# Refining a minibinder against an AraC effector-binding domain

The target is an AraC effector-binding domain-containing protein from Bacillota.

Target sequence: MDVSYKKQSLTFIGYHTFIDPQKGYEECPAFWEQGYRQRFAHLYNTMTPENALEQAMLDNHIGAYGICLMKDGKLDYWIAGLYSGGEVPSGLEILEVPESIFAMFTTQGPLPDSLQSLNTEIYEKWLPSEGLKHGAMRDMIIEVYSDQDPASPAYECAIWMPVLKGAQL

Starting binder: MKLTKEERRARRRENLEEIRAHLAEELAEATSEEERRDIELRREFIEIKYAIWIESGGPKFPF

In silico complex, binder last:
Amino acid sequence: MDVSYKKQSLTFIGYHTFIDPQKGYEECPAFWEQGYRQRFAHLYNTMTPENALEQAMLDNHIGAYGICLMKDGKLDYWIAGLYSGGEVPSGLEILEVPESIFAMFTTQGPLPDSLQSLNTEIYEKWLPSEGLKHGAMRDMIIEVYSDQDPASPAYECAIWMPVLKGAQL
Amino acid sequence: MKLTKEERRARRRENLEEIRAHLAEELAEATSEEERRDIELRREFIEIKYAIWIESGGPKFPF
Repeated sequence: MDVSYKKQSLTFIGYHTFIDPQKGYEECPAFWEQGYRQRFAHLYNTMTPENALEQAMLDNHIGAYGICLMKDGKLDYWIAGLYSGGEVPSGLEILEVPESIFAMFTTQGPLPDSLQSLNTEIYEKWLPSEGLKHGAMRDMIIEVYSDQDPASPAYECAIWMPVLKGAQL
Repeated sequence: MKLTKEERRARRRENLEEIRAHLAEELAEATSEEERRDIELRREFIEIKYAIWIESGGPKFPF
């Protein structure tokens, strides 16, 4: 597992829901299936937006990021894209991530297995042995999805999380 | 030989105890309220994610 560190700020645009932490393995996949794939199936079949919300979905690549944000003892889960600077239509919100050092983990393989395997390696190996020295985990974990066929063995995805210390501890 | 579901949970509980010990050391050495607040925020998030990890018992993180 390769880890890189990068200091950056991020502005996301997307929509979100609160997740029961004890039901996250059910509720996060359900949000992706019902709140993204089914909700916008017609848009992605036609590539013809019919309103401002659908236009923003395309313009900002909303769906490229899944963000698990820890807020006041609750999980605030976002389906998001990087904000392109345009209008923010009703139904979307901005998430500002101030400049932070991010630990970045990349993997290759079909979903969901590749991402589940990457998370397994992070929690089982990296966090106890290295991640604590870097000041992981803060308040969010970002899932990064490429625009490839998710069934492909060449599919790429990533996990980003803020840390206190980068490569030079 | 692969571990059983309960053996994986037990190993994950051991890892969590080790993580808790590290965070307790960080907290004991903290010299500012900002530093203490950061450690407690990290602890809370870790506890939530690791509880999911332990409860799953499967060979891979569930999401």

Every structure and binding outcome here is predicted, not measured.

## Design 1: R42E + Y50R

In the binder's second helix, R42 hydrogen-bonds to the backbone of target G135 and A136, while Y50 lies against target Y123 and L127. In silico, the variant's affinity falls far below that of the parent sequence, the best binder so far. No reliable pose emerges. Charge reversal and the loss of an aromatic ring could each be responsible.

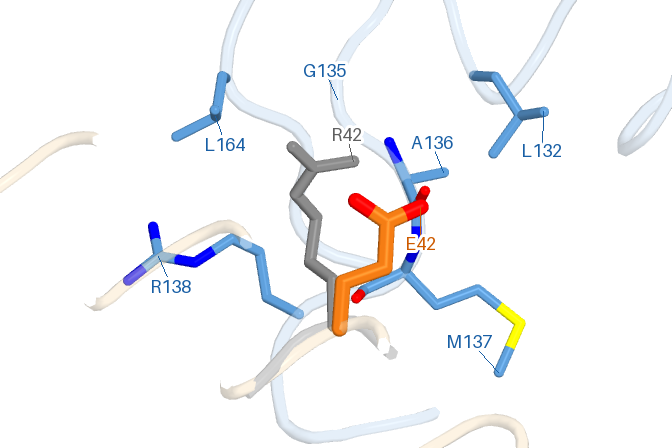
R42E overlaid on the parent's pose near target G135 to R138, with the old side chain gray, the new one orange and target residues blue. Throughout, dashed lines are the polar contacts of just the one model drawn; a bond that most other predictions lack is treated as absent in the text.

## Design 2: D38E + F61N

D38, in the second helix, forms a salt bridge with target R138, and F61, in the C-terminal tail, touches target N119, T120 and Y123. The predicted binding call is an improvement, making this the parent sequence. E38 keeps the salt bridge, and N61 hydrogen-bonds to target N119 and T120. A small amide may suit these polar neighbors, though neither swap is tested alone.

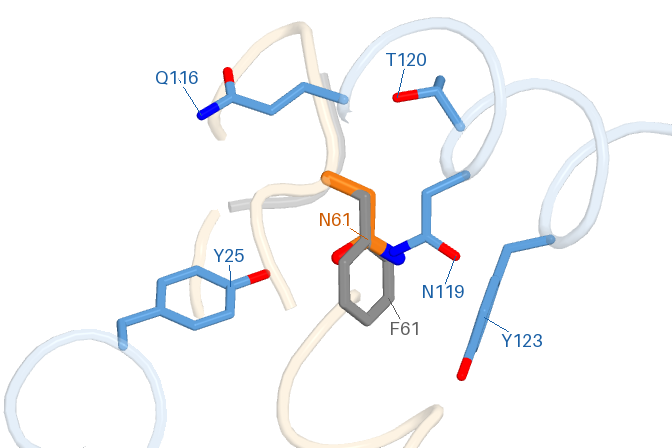
F61N with target Y25, Q116, N119, T120 and Y123.

## Design 3: L41Y + K60M

L41, in the second helix, only grazes target R138, while the tail's K60 pairs with target D113 and hydrogen-bonds to target S117. There is reason to expect stronger binding, and both swaps join the parent sequence. Y41 reaches target M70 and D139, hydrogen-bonding to the M70 backbone, whereas M60 has no consistent partner. Tyrosine's reach plausibly helps, but the credit cannot be divided.

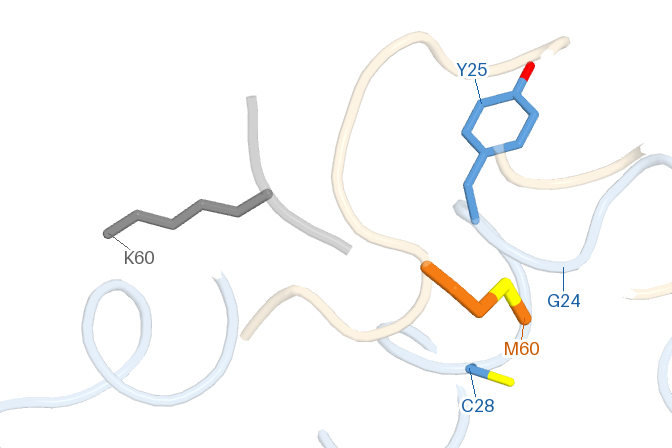
K60M near target G24, Y25 and C28, with the earlier binder overlaid on the new pose.

## Design 4: F45Q + I48W

Both sites lie mid-helix: F45 rests on target M70, M137, D139, M140 and I141, and I48 on target P21, M70, G73 and L75. Together, these swaps are predicted to weaken binding sharply. The complex cannot be modelled reliably. Glutamine may be too polar for this largely hydrophobic patch, or tryptophan too bulky.

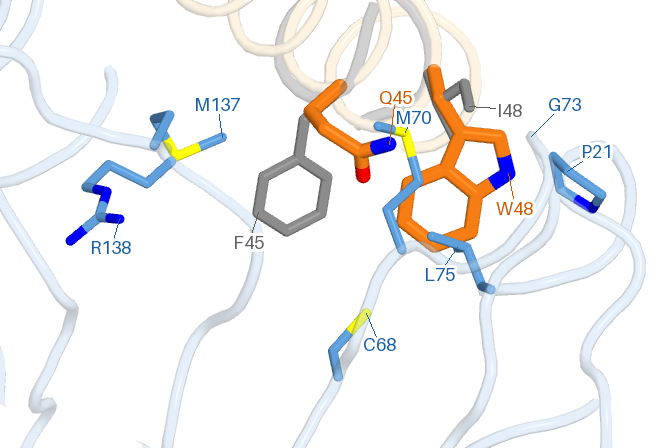
F45Q + I48W overlaid on the parent's pose near target P21, M70, L75 and M137.

## Design 5: F45I + F63W

F45 covers the target's M70 and M137 patch, while the terminal F63 brushes target E143. Computed affinity drops steeply from the parent's. The binder shifts, with I45 retaining only target M70 and W63 meeting target G24, C28 and P29. Isoleucine probably cannot fill the space of the ring, although W63 may contribute to the loss.

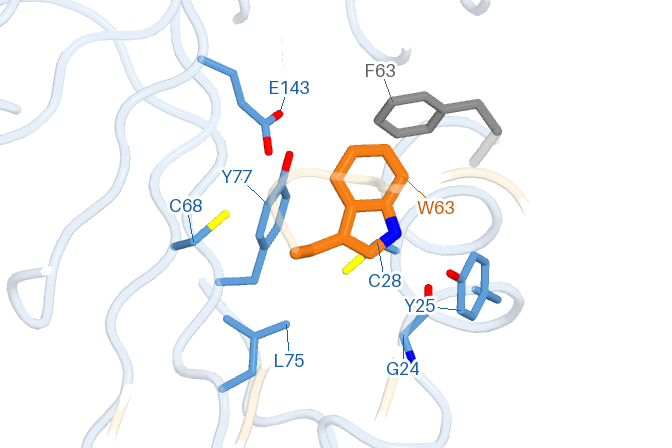
F63W near target G24, C28 and E143, with the parent overlaid on the new pose.

## Design 6: H22Q + I48R

H22, in the first helix, touches target L132, and I48 sits by target P21, M70 and L75. The prediction is much weaker binding. No dependable pose is found. Placing arginine's charge among nonpolar side chains is a likely cost, though H22Q cannot be excluded.

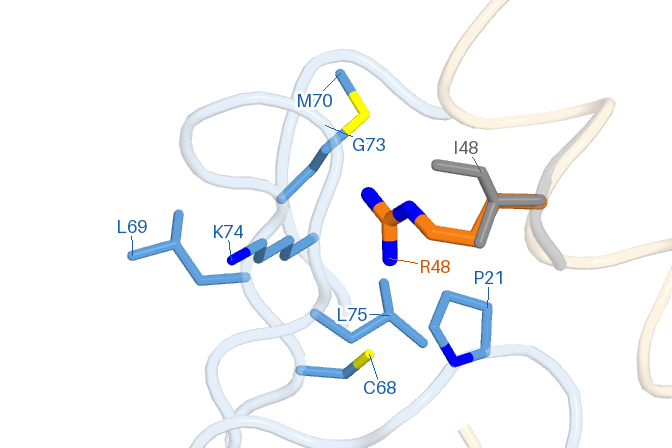
I48R overlaid on the parent's pose near target P21, M70 and L75.

## Design 7: E44Y + I46M

Along the second helix, E44 contacts target M70 and I46 contacts target M137. Binding is expected to become far weaker. The binder's placement is uncertain, so contacts cannot show whether the added ring or the more flexible methionine is responsible.

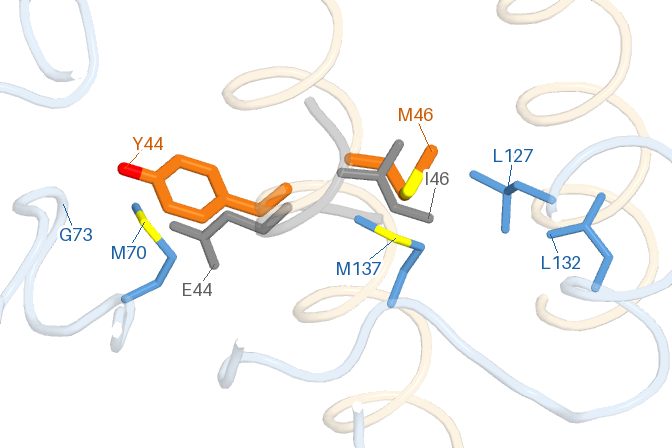
E44Y + I46M with target M70, G73, L127, L132 and M137.

## Design 8: Y41W + M60Y

Y41 touches target M70 and D139, while M60 lacks a regular partner. This pair greatly worsens modelled binding. W41 merely skims target M70 and loses the backbone hydrogen bond, while Y60 finds target Q116 and S117. Tryptophan may fit poorly at 41, with the tail's new contacts unable to compensate.

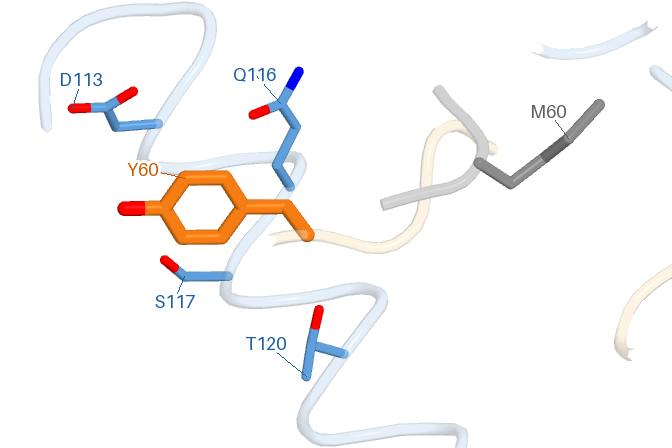
M60Y near target Q116 and S117, with the parent overlaid on the new pose.

## Design 9: W53R

W53, late in the second helix, leans on target Y123. In silico, this single swap causes a large decline in affinity. No convincing pose remains, suggesting that a flexible, charged side chain cannot replace the broad aromatic surface against this target helix.

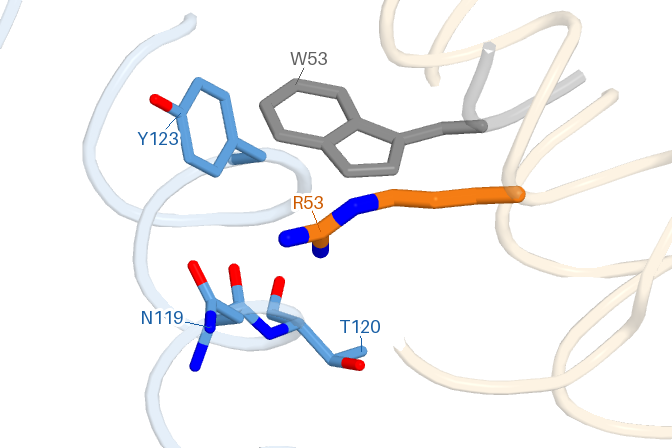
W53R with target N119, T120 and Y123.

## Design 10: P59Y

P59, in the tail, rests against target Q116. The computed call is substantially weaker binding than the parent's. Y59 hardly reaches that glutamine, and Y41 loses its hydrogen bond, although Y50 gains contact with target Y123 and L127. These mixed changes do not explain so large a loss, but proline's rigidity may help organize the tail.

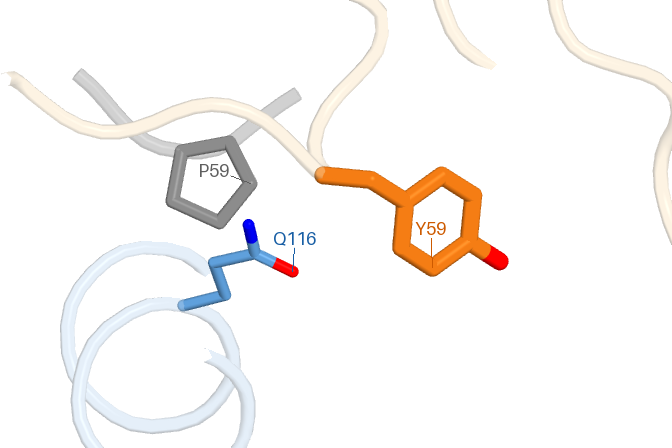
P59Y beside target Q116, with the parent overlaid on the new pose.

## Design 11: E18R + R42K

E18, in the first helix, grazes target P128, while R42 lies along target G135, M137 and R138. There is reason to expect far weaker binding. The variant has no trustworthy pose. Lysine keeps the charge but lacks arginine's flat guanidinium group, which may matter, as may the charge reversal at 18.

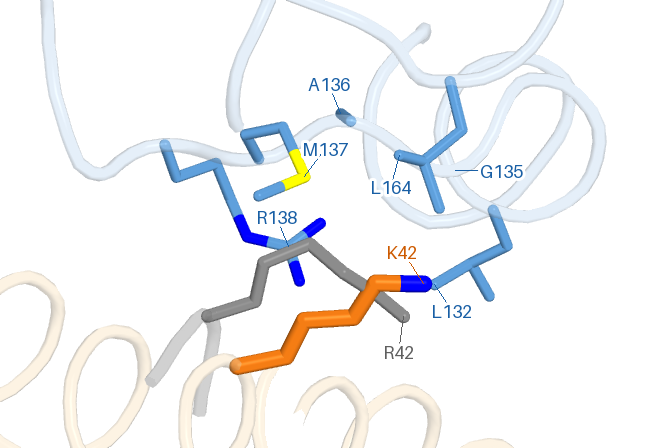
R42K beside target G135 to R138.

## Design 12: Y41V

Y41 spans target M70 and D139 and hydrogen-bonds to the M70 backbone. Consider valine in its place, which is predicted to worsen binding. V41 gives up those contacts and only brushes target R138. This isolated swap suggests that a short aliphatic side chain cannot reach across the gap.

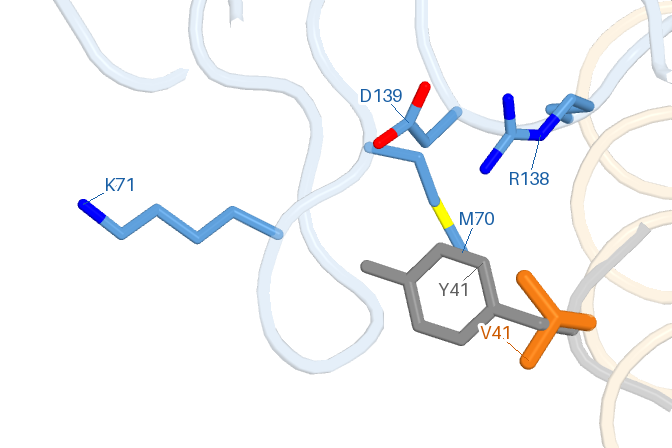
Y41V with target M70, K71, R138 and D139.

## Design 13: N15H + P62M

N15, in the first helix, hydrogen-bonds to the backbone of target E124 and touches target P128, while the tail's P62 has no lasting contact. Modelled affinity declines markedly. With no reliable pose, the cause is open: a disrupted hydrogen bond or a looser tail could contribute.

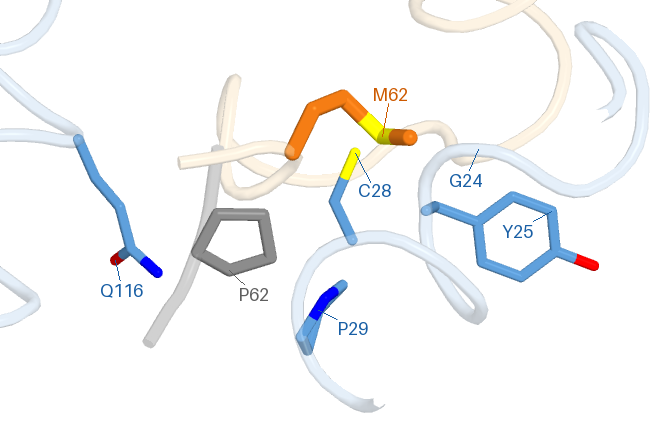
P62M overlaid on the parent's pose near target Y25, C28 and P29.

## Design 14: R42Q

R42 runs along the target loop containing G135, M137 and R138. Predicted binding is much weaker with glutamine. Q42 hydrogen-bonds to target A136 and R138 but leaves target G135 and M137, and Y41 loses target D139. Alongside the glutamate and lysine variants, this suggests that arginine's length and shape matter beyond charge or hydrogen bonding alone.

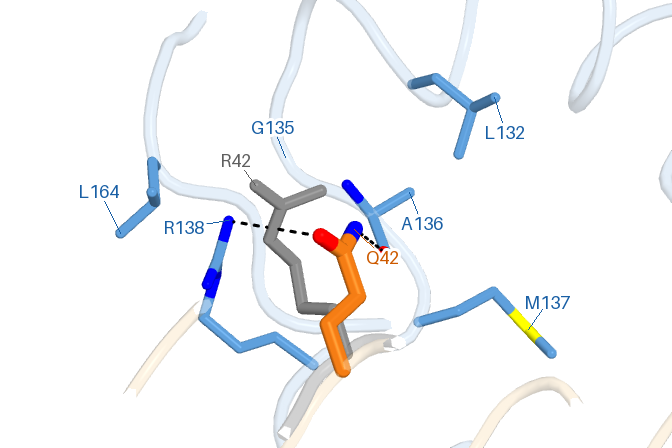
R42Q beside target G135 to R138.

## Design 15: R12N + E55V

R12, in the first helix, forms a salt bridge with target E124, and E55, in the second, touches target Y25. These swaps are expected to weaken binding considerably. N12 hydrogen-bonds to that glutamate and the binder's R8 takes up a salt bridge, but V55 has no stable partner. Losing the target Y25 contact may matter, though the cause is unresolved.

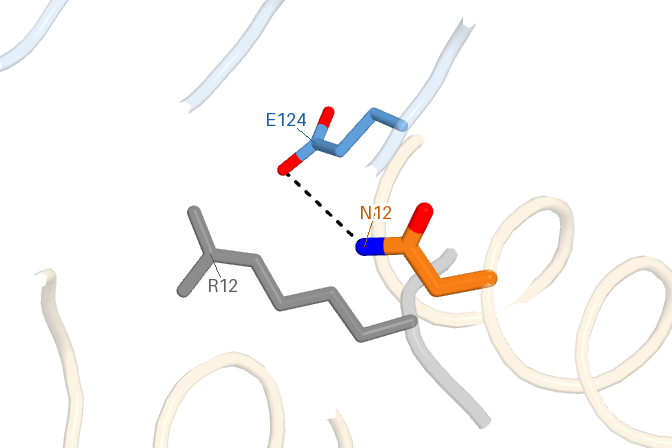
R12N beside target E124.

## Design 16: E44V + N61S

E44 lies against target M70, while N61 lightly touches target Q116 and N119. This combination lowers predicted affinity. V44 makes only faint contact with the methionine, and S61 moves to target W32 and Y145, hydrogen-bonding to the latter. The new tail contacts may not offset the shorter side chain at 44.

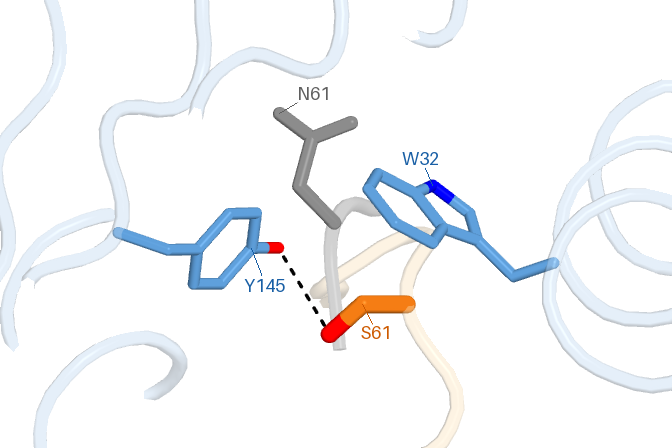
N61S near target W32 and Y145, with the parent overlaid on the new pose.

## Design 17: K49M

K49, in the second helix, sits against target C68 and M137. In silico, affinity improves, and this variant becomes the parent sequence. M49 keeps both contacts and adds target I141. The pose shifts, bringing Y50 onto target Y123 while Y41 loses its hydrogen bond. Methionine probably helps by offering similar reach without putting a charge in a hydrophobic pocket.

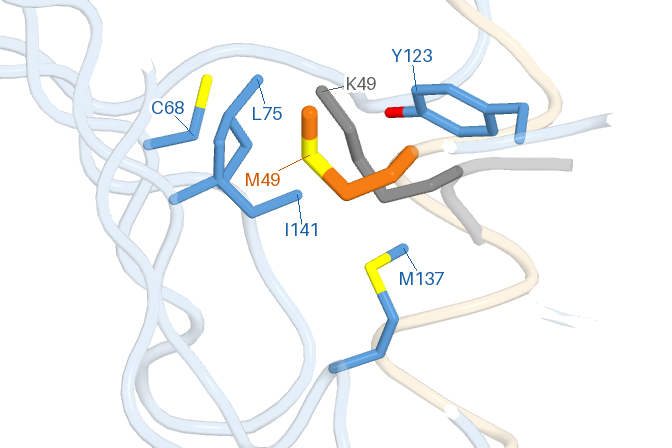
K49M with target C68, L75, Y123, M137 and I141.

## Design 18: E38P + I48D

E38 now touches target L164, and I48 meets target P21, M70 and L75. The binding prediction is far below the parent's. No credible pose appears. Proline may distort the helix, and aspartate would put a charge against a nonpolar surface.

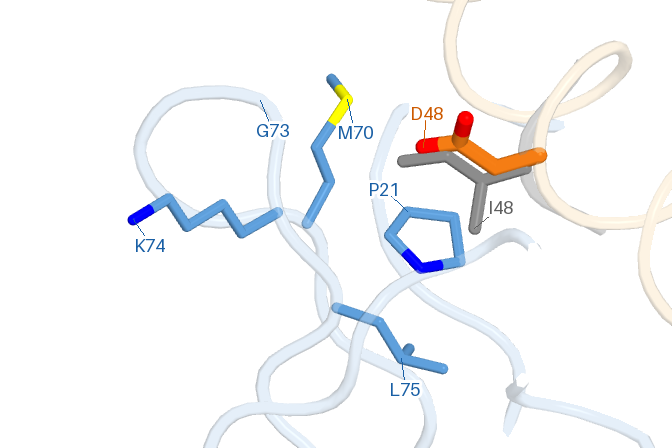
I48D overlaid on the parent's pose near target P21, M70 and L75.

## What this target wants

Design 17 is the best overall, carrying D38E + L41Y + K49M + K60M + F61N. It has a confidently modelled interface and is predicted to bind far better than the starting binder.

Final binder: MKLTKEERRARRRENLEEIRAHLAEELAEATSEEERREIEYRREFIEIMYAIWIESGGPMNPF

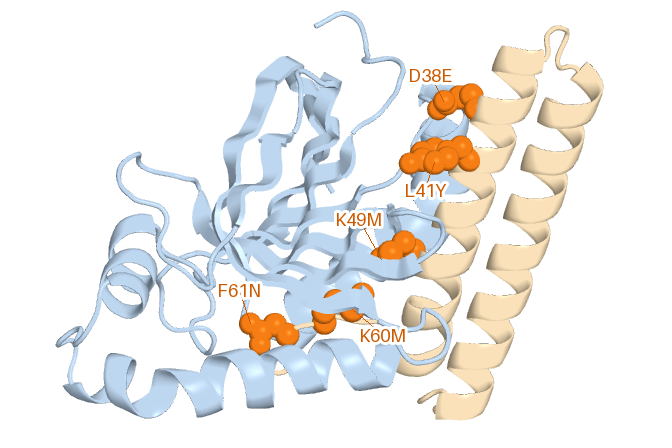
The final complex, with the target pale blue, the binder pale orange and side chains that differ from the start as orange spheres.

The predictions favor a hydrophobic face on the binder's second helix, with F45, I48 and M49 covering target M70, L75, C68, M137 and I141. Single swaps support uncharged methionine at 49, a long-reaching tyrosine at 41, arginine at 42 along the target's G135 loop, and tryptophan at 53 against target Y123. The case for an aromatic ring at 45 and a medium-sized aliphatic side chain at 48 rests on paired swaps and is less certain.

The first helix adds R11's salt bridge to target E124 and I19's contacts with target L127, P128 and L132. In the tail, the predictions favor keeping P59. M60 ends up by target C28 and Y77, and N61 by target W32 and Y145, but tail contacts vary between models and deserve less trust.

The predictions argue against adding charge or polarity to the hydrophobic face, shortening 41 or 42, and assuming that a larger ring or an extra hydrogen bond will help.